Client: A tryptophan sits in a loop at one end of this site on a bacterial DUF2442 domain-containing protein. How does my minibinder meet it and the surface beyond?

The target sequence is: MGNELKKYFANPRKIKEVKPLENYILLITFDNGEKRKYSMKNELKGVFNILKDEEKFCSVFINEVGNVAWNIDDNIDSSVHWGNQIDLCKDMLYMESVPVSL

The starting binder is: HLSLEERVDRAVERVFEKYPNESPKEIYERAHRAVVNLYEAAVLEGEISEREFIQLLRNLNSTLRRFFRVRFPRLFPQ

Backbone model:
Amino acid sequence: MGNELKKYFANPRKIKEVKPLENYILLITFDNGEKRKYSMKNELKGVFNILKDEEKFCSVFINEVGNVAWNIDDNIDSSVHWGNQIDLCKDMLYMESVPVSL
Amino acid sequence: HLSLEERVDRAVERVFEKYPNESPKEIYERAHRAVVNLYEAAVLEGEISEREFIQLLRNLNSTLRRFFRVRFPRLFPQ
Repeated sequence: MGNELKKYFANPRKIKEVKPLENYILLITFDNGEKRKYSMKNELKGVFNILKDEEKFCSVFINEVGNVAWNIDDNIDSSVHWGNQIDLCKDMLYMESVPVSL
Repeated sequence: HLSLEERVDRAVERVFEKYPNESPKEIYERAHRAVVNLYEAAVLEGEISEREFIQLLRNLNSTLRRFFRVRFPRLFPQ
């Protein structure tokens, strides 16, 4: 476990692609081709409560710091209103996601 | 003997001081990396547990926004 952390920190993965799946699952492809699934099912509270709306959940994207993100109000420019965007840290997502089996 | 929280505060302030002319986005990217590096060192050295590390990462945006609200208040209008 400690050795895996050291290996990851020597070459942290970048998210190449994120796809919303059914049941609030994110399918995440990393820059080394690795695919992982992350369930938001237990995360739909607090600032993430808006993602209970499946249309909003499906609007997921990769933001400018490489995190998985959503805009709260699509009519507000998040680049100048930073409170309008919520995100999930890419390193947390790698560590908490489950590899897609072969 | 600075706490991890104090070291984070100083690291973010140092980024603000070193890069005063970069865009807020560029400064955020630098601060994000600096704080993640501090959390990484803390977990690798045993100062915090792996669970604490993950929780700190979950809160990273909120932590950084606290500093950015002070430094760039126009990005957080009322």

Consultant: Every structure and binding outcome here comes from computation rather than measurement. That tryptophan, target W82, is surrounded by binder P24, Y28, F68, L75 and F76. Elsewhere, the binder's second and third helices cover target L5 and F9, and the third crosses target M92 and M95, near acidic D87, D91 and E96. Each candidate makes swaps in the template, meaning the best binder so far.

Client: What does L38V do?

Consultant: Predicted affinity is essentially unchanged. Neither leucine nor valine keeps a steady hold on the target from this spot in helix 2. The starting design remains the template.

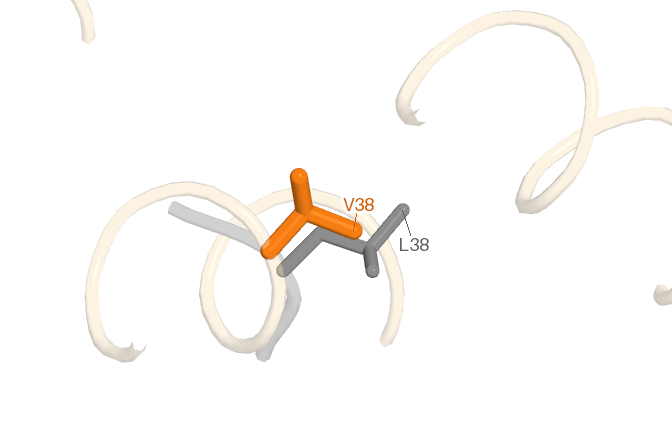
Binder swap L38V is shown with the old side chain gray and the new one orange; target residues, otherwise blue, are too distant to appear. The close-ups each come from a single predicted structure, whose polar contacts are dashed; some don't hold up in repeat predictions, and the text doesn't count them.

Client: And P24A/E50N?

Consultant: Predicted affinity stays level, so neither swap is kept. Alanine still rests against target W82 as proline does. In helix 3, glutamate lies against target M1 and L5, whereas the shorter asparagine only grazes them, apparently at little cost.

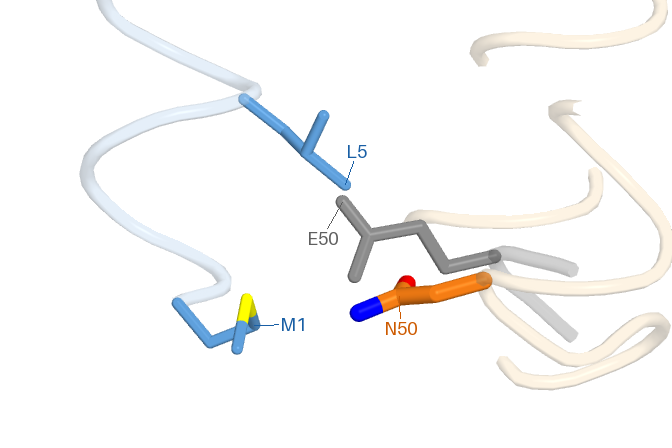
Binder swap E50N is shown with target M1 and L5.

Client: How does I54T/F76L fare?

Consultant: Predicted affinity decreases sharply, and the template stands. Binder I54 normally meets target M95 and E96, while F76, in the tail loop, meets target W82. This candidate cannot be placed reliably on the target, so its contacts are unknown. Losing hydrophobic bulk at both patches is a plausible cause, but the swaps cannot be judged separately.

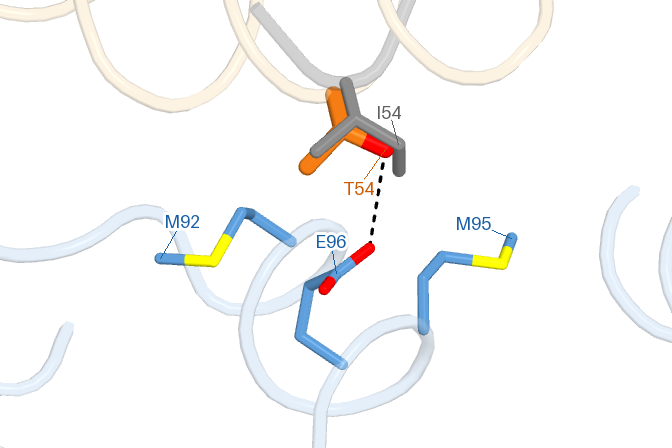
Binder swap I54T is shown with target M92, M95 and E96.

Client: What about L75V?

Consultant: There is no clear shift in predicted affinity. In the tail, leucine touches target V80 and W82 and forms a backbone hydrogen bond with W82; valine merely brushes that loop. New hydrogen bonds from binder Y28 and H32 to target D87 and N67 may compensate. Leucine stays.

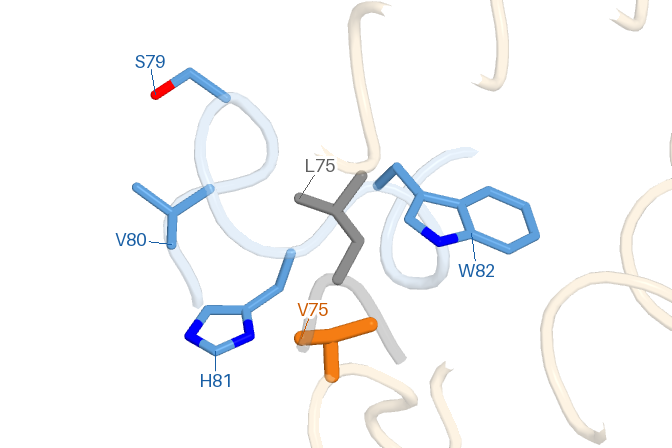
Binder swap L75V is shown with target S79, V80, H81 and W82.

Client: What happens with L44D?

Consultant: Predicted affinity increases greatly. Leucine in helix 2 leans on target K6 and F9, whereas aspartate forms a salt bridge with K6 and a hydrogen bond to the backbone of target M1. Pairing the lysine with an opposite charge likely explains much of the gain, and binder H32 also picks up a hydrogen bond to target D91. This becomes the template.

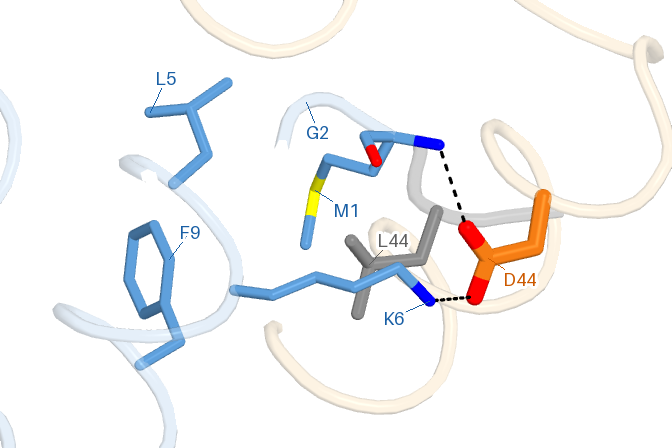
Binder swap L44D is shown with target M1, G2, L5, K6 and F9.

Client: And K25F/E50R?

Consultant: This pair brings a large decrease in predicted affinity and is dropped. Phenylalanine in helix 2 keeps lysine's contact with target E64 and adds S79 and W82. Arginine gives up glutamate's hold on target L5 and the G2 backbone, and only skims M95 and E96. The hydrogen bonds from binder H32 and D44 also vanish. Charge reversal may unsettle the region around the target's N-terminus, though neither swap is isolated.

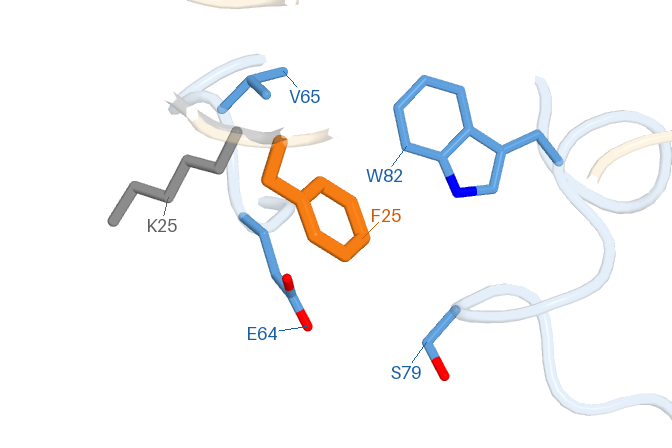
Binder swap K25F is shown with target E64, V65, S79 and W82.

Client: How does L57Q compare?

Consultant: Predicted affinity decreases. In the template this helix 3 leucine touches target F9; glutamine touches F9 and M95, while binder N61 loses its packing against target D87. A polar amide probably suits those greasy neighbours poorly, so leucine is retained.

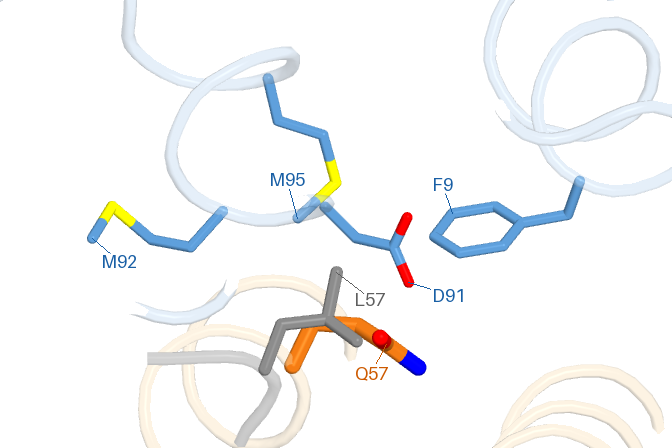
Binder swap L57Q is shown with target F9, D91, M92 and M95.

Client: What comes of I27T/E40L?

Consultant: Predicted affinity increases, and both helix 2 swaps enter the template. Position 27 has no lasting target contact before or after. At 40, glutamate lies against target M1 and F9, and leucine against F9, while binder L57 shifts from F9 to target D91 and M92. Replacing a charge beside an aromatic ring with a hydrocarbon plausibly helps, but T27 could contribute too.

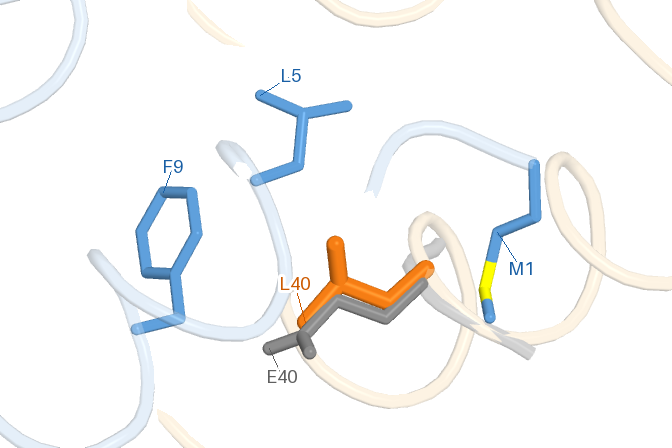
Binder swap E40L is shown with target M1, L5 and F9.

Client: What about N61P?

Consultant: The result is an increase in predicted affinity. Asparagine hydrogen-bonds to the side chain and backbone of target D87; proline gives up those bonds and nestles against D87 and C89. Proline often strains a helix, but here in helix 3 the fit of its compact ring may outweigh that. It is carried forward.

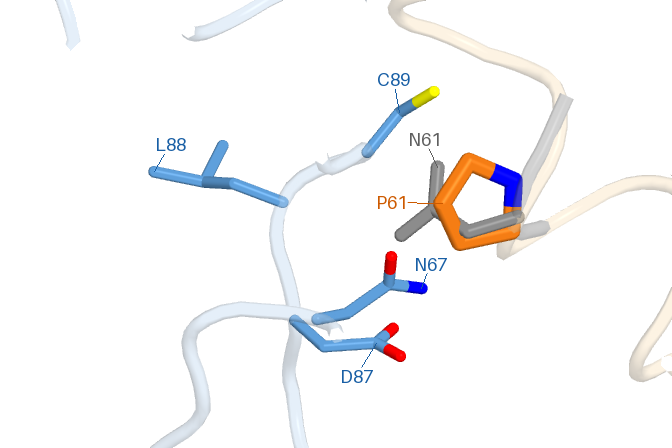
Binder swap N61P is shown with target N67, D87, L88 and C89.

Client: And R65Q?

Consultant: Predicted affinity holds steady, as does the template. This helix 3 arginine forms a salt bridge with target D87, while glutamine scarcely reaches target W82, G83 and Q85. The bridge seems to add little, as is common when water competes for the charges.

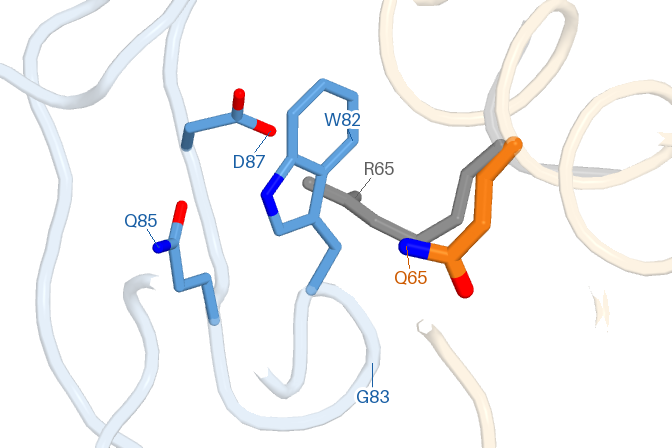
Binder swap R65Q is shown with target W82, G83, Q85 and D87.

Client: What does L57F/R58F do?

Consultant: It decreases predicted affinity and is set aside. Binder F57 adds target F9 and M95 to leucine's contacts with D91 and M92. Binder F58 loses arginine's hydrogen bond to target Y38 and salt bridges with E43 and E96, lying instead against E43, F48, L88 and M92. Either crowding or lost polar bonds could be responsible.

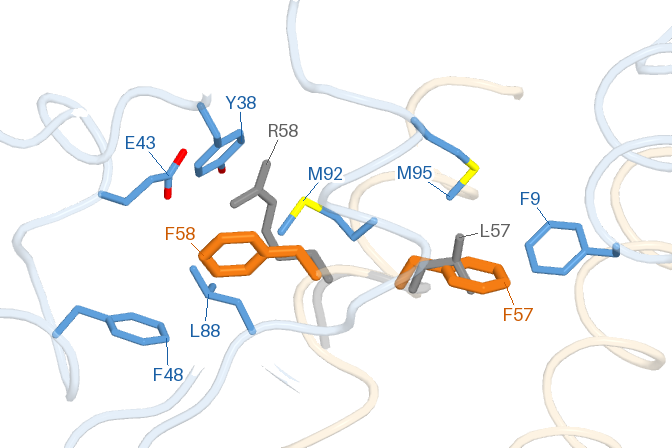
Binder swaps L57F/R58F are shown with target F9, Y38, E43, F48, L88, M92 and M95.

Client: How about P61L?

Consultant: Predicted affinity decreases, so proline stays. Leucine keeps contact with target D87 but trades C89 for L88, and binder R58 loses its salt bridge to target E96. The larger side chain may nudge helix 3 into a less favorable seat.

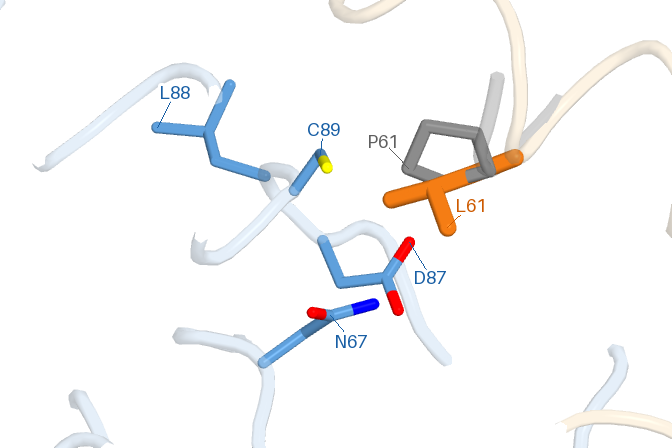
Binder swap P61L is shown with target N67, D87, L88 and C89.

Client: And R51D?

Consultant: Predicted affinity hardly moves, and the swap is not adopted. Neither residue at this helix 3 position consistently reaches the target, which probably explains why reversing the charge is tolerated.

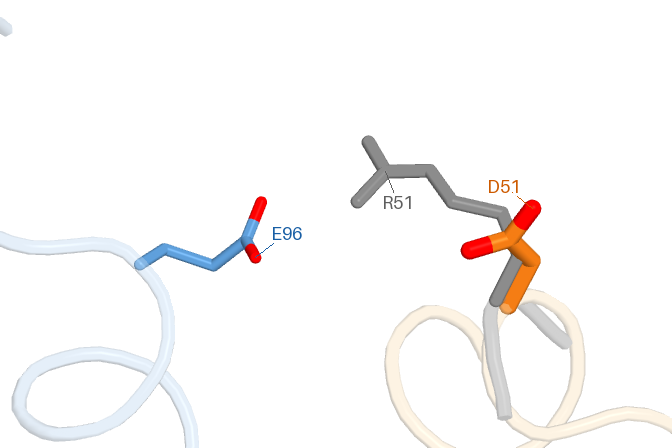
Binder swap R51D is shown with target E96.

Client: How does R58F/L75M fare?

Consultant: It roughly matches the template in predicted affinity and does not replace it. Phenylalanine again exchanges arginine's polar bonds for packing that includes target F48 and L88. Methionine loses leucine's contact with target V80 but preserves W82 packing and the backbone bonds to W82 and G83. This points toward L57F as the trouble in the earlier pair, although L75M could be masking a cost.

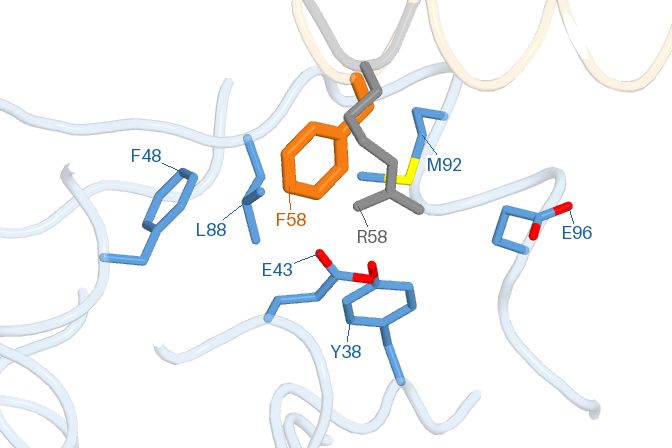
Binder swap R58F is shown with target Y38, E43, F48, L88, M92 and E96.

Client: What about L57M?

Consultant: Predicted affinity is about the same, and leucine remains. Methionine keeps target D91 and exchanges M92 for F9 and M95. A flexible nonpolar chain seems acceptable where polar glutamine is not.

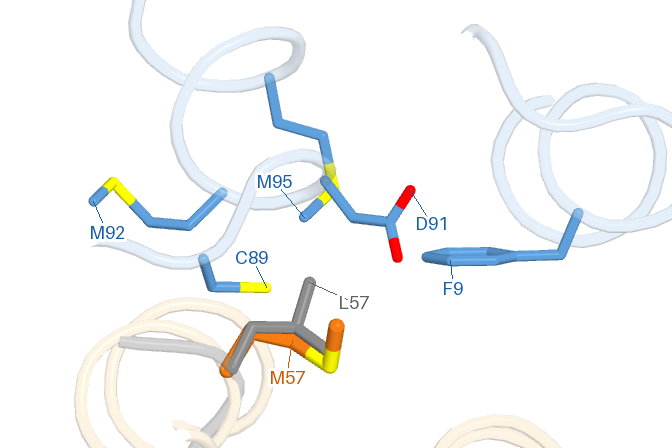
Binder swap L57M is shown with target F9, C89, D91, M92 and M95.

Client: And V36I?

Consultant: No real difference emerges in predicted affinity. Both side chains reach from helix 2 to target F9, and the extra carbon finds no new partner. The template keeps valine.

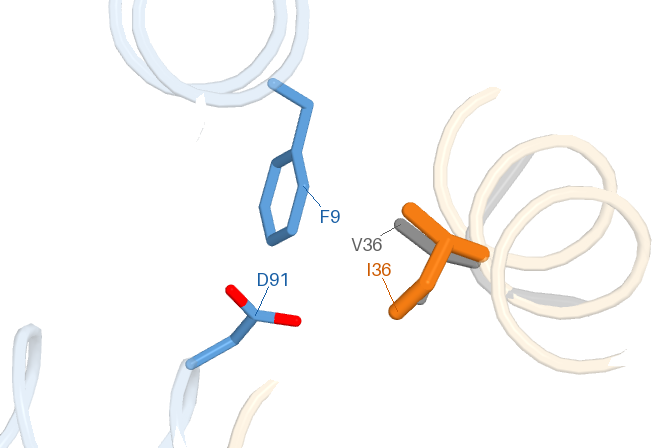
Binder swap V36I is shown with target F9 and D91.

Client: What happens with R58E?

Consultant: Predicted affinity is little changed, so arginine stays. Glutamate retains contact with target M92 but loses the bonds to Y38, E43 and E96, and puts a negative charge near E43. The contacts do not explain why this goes unpenalized.

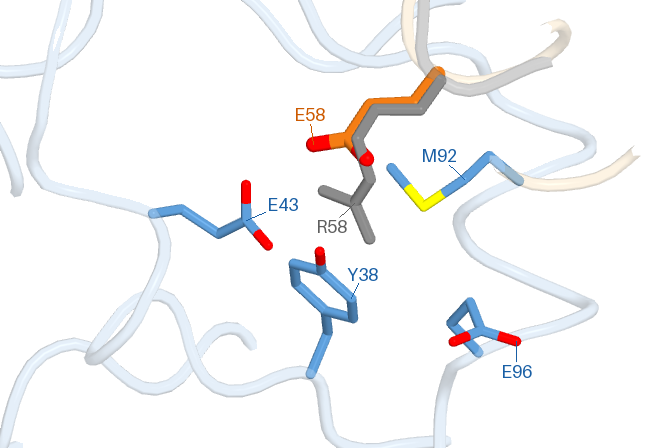
Binder swap R58E is shown with target Y38, E43, M92 and E96.

Client: Which design comes out best overall?

Consultant: The one carrying I27T/E40L/L44D/N61P. Its predicted affinity is far above the starting binder's, and its interface is modelled with confidence.

Its sequence is: HLSLEERVDRAVERVFEKYPNESPKETYERAHRAVVNLYLAAVDEGEISEREFIQLLRNLPSTLRRFFRVRFPRLFPQ

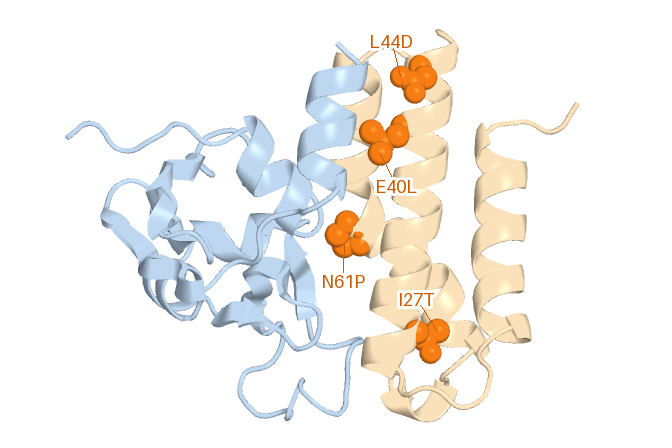
The whole final complex is shown with the target pale blue, the binder pale orange and the side chains that differ from the start as orange spheres.

Client: So what does this target want from a binder?

Consultant: The predictions favor aspartate at binder position 44, facing target K6, which is the largest gain from any single swap. Beside it, they favor nonpolar cover for target L5 and F9, supplied by binder V36, L40 and F53, though the benefit of L40 is seen only together with T27. Along helix 3, they prefer leucine or methionine at 57, and proline over asparagine or leucine at 61, against target D87 and C89. Target W82 stays enclosed by binder P24, F68, L75 and F76, with backbone hydrogen bonds from position 75.

The salt bridges from binder R58 and R65 look important, yet either can go with little predicted effect. The swaps to avoid are L57Q and P61L, along with the pairs L57F/R58F and, above all, I54T/F76L and K25F/E50R.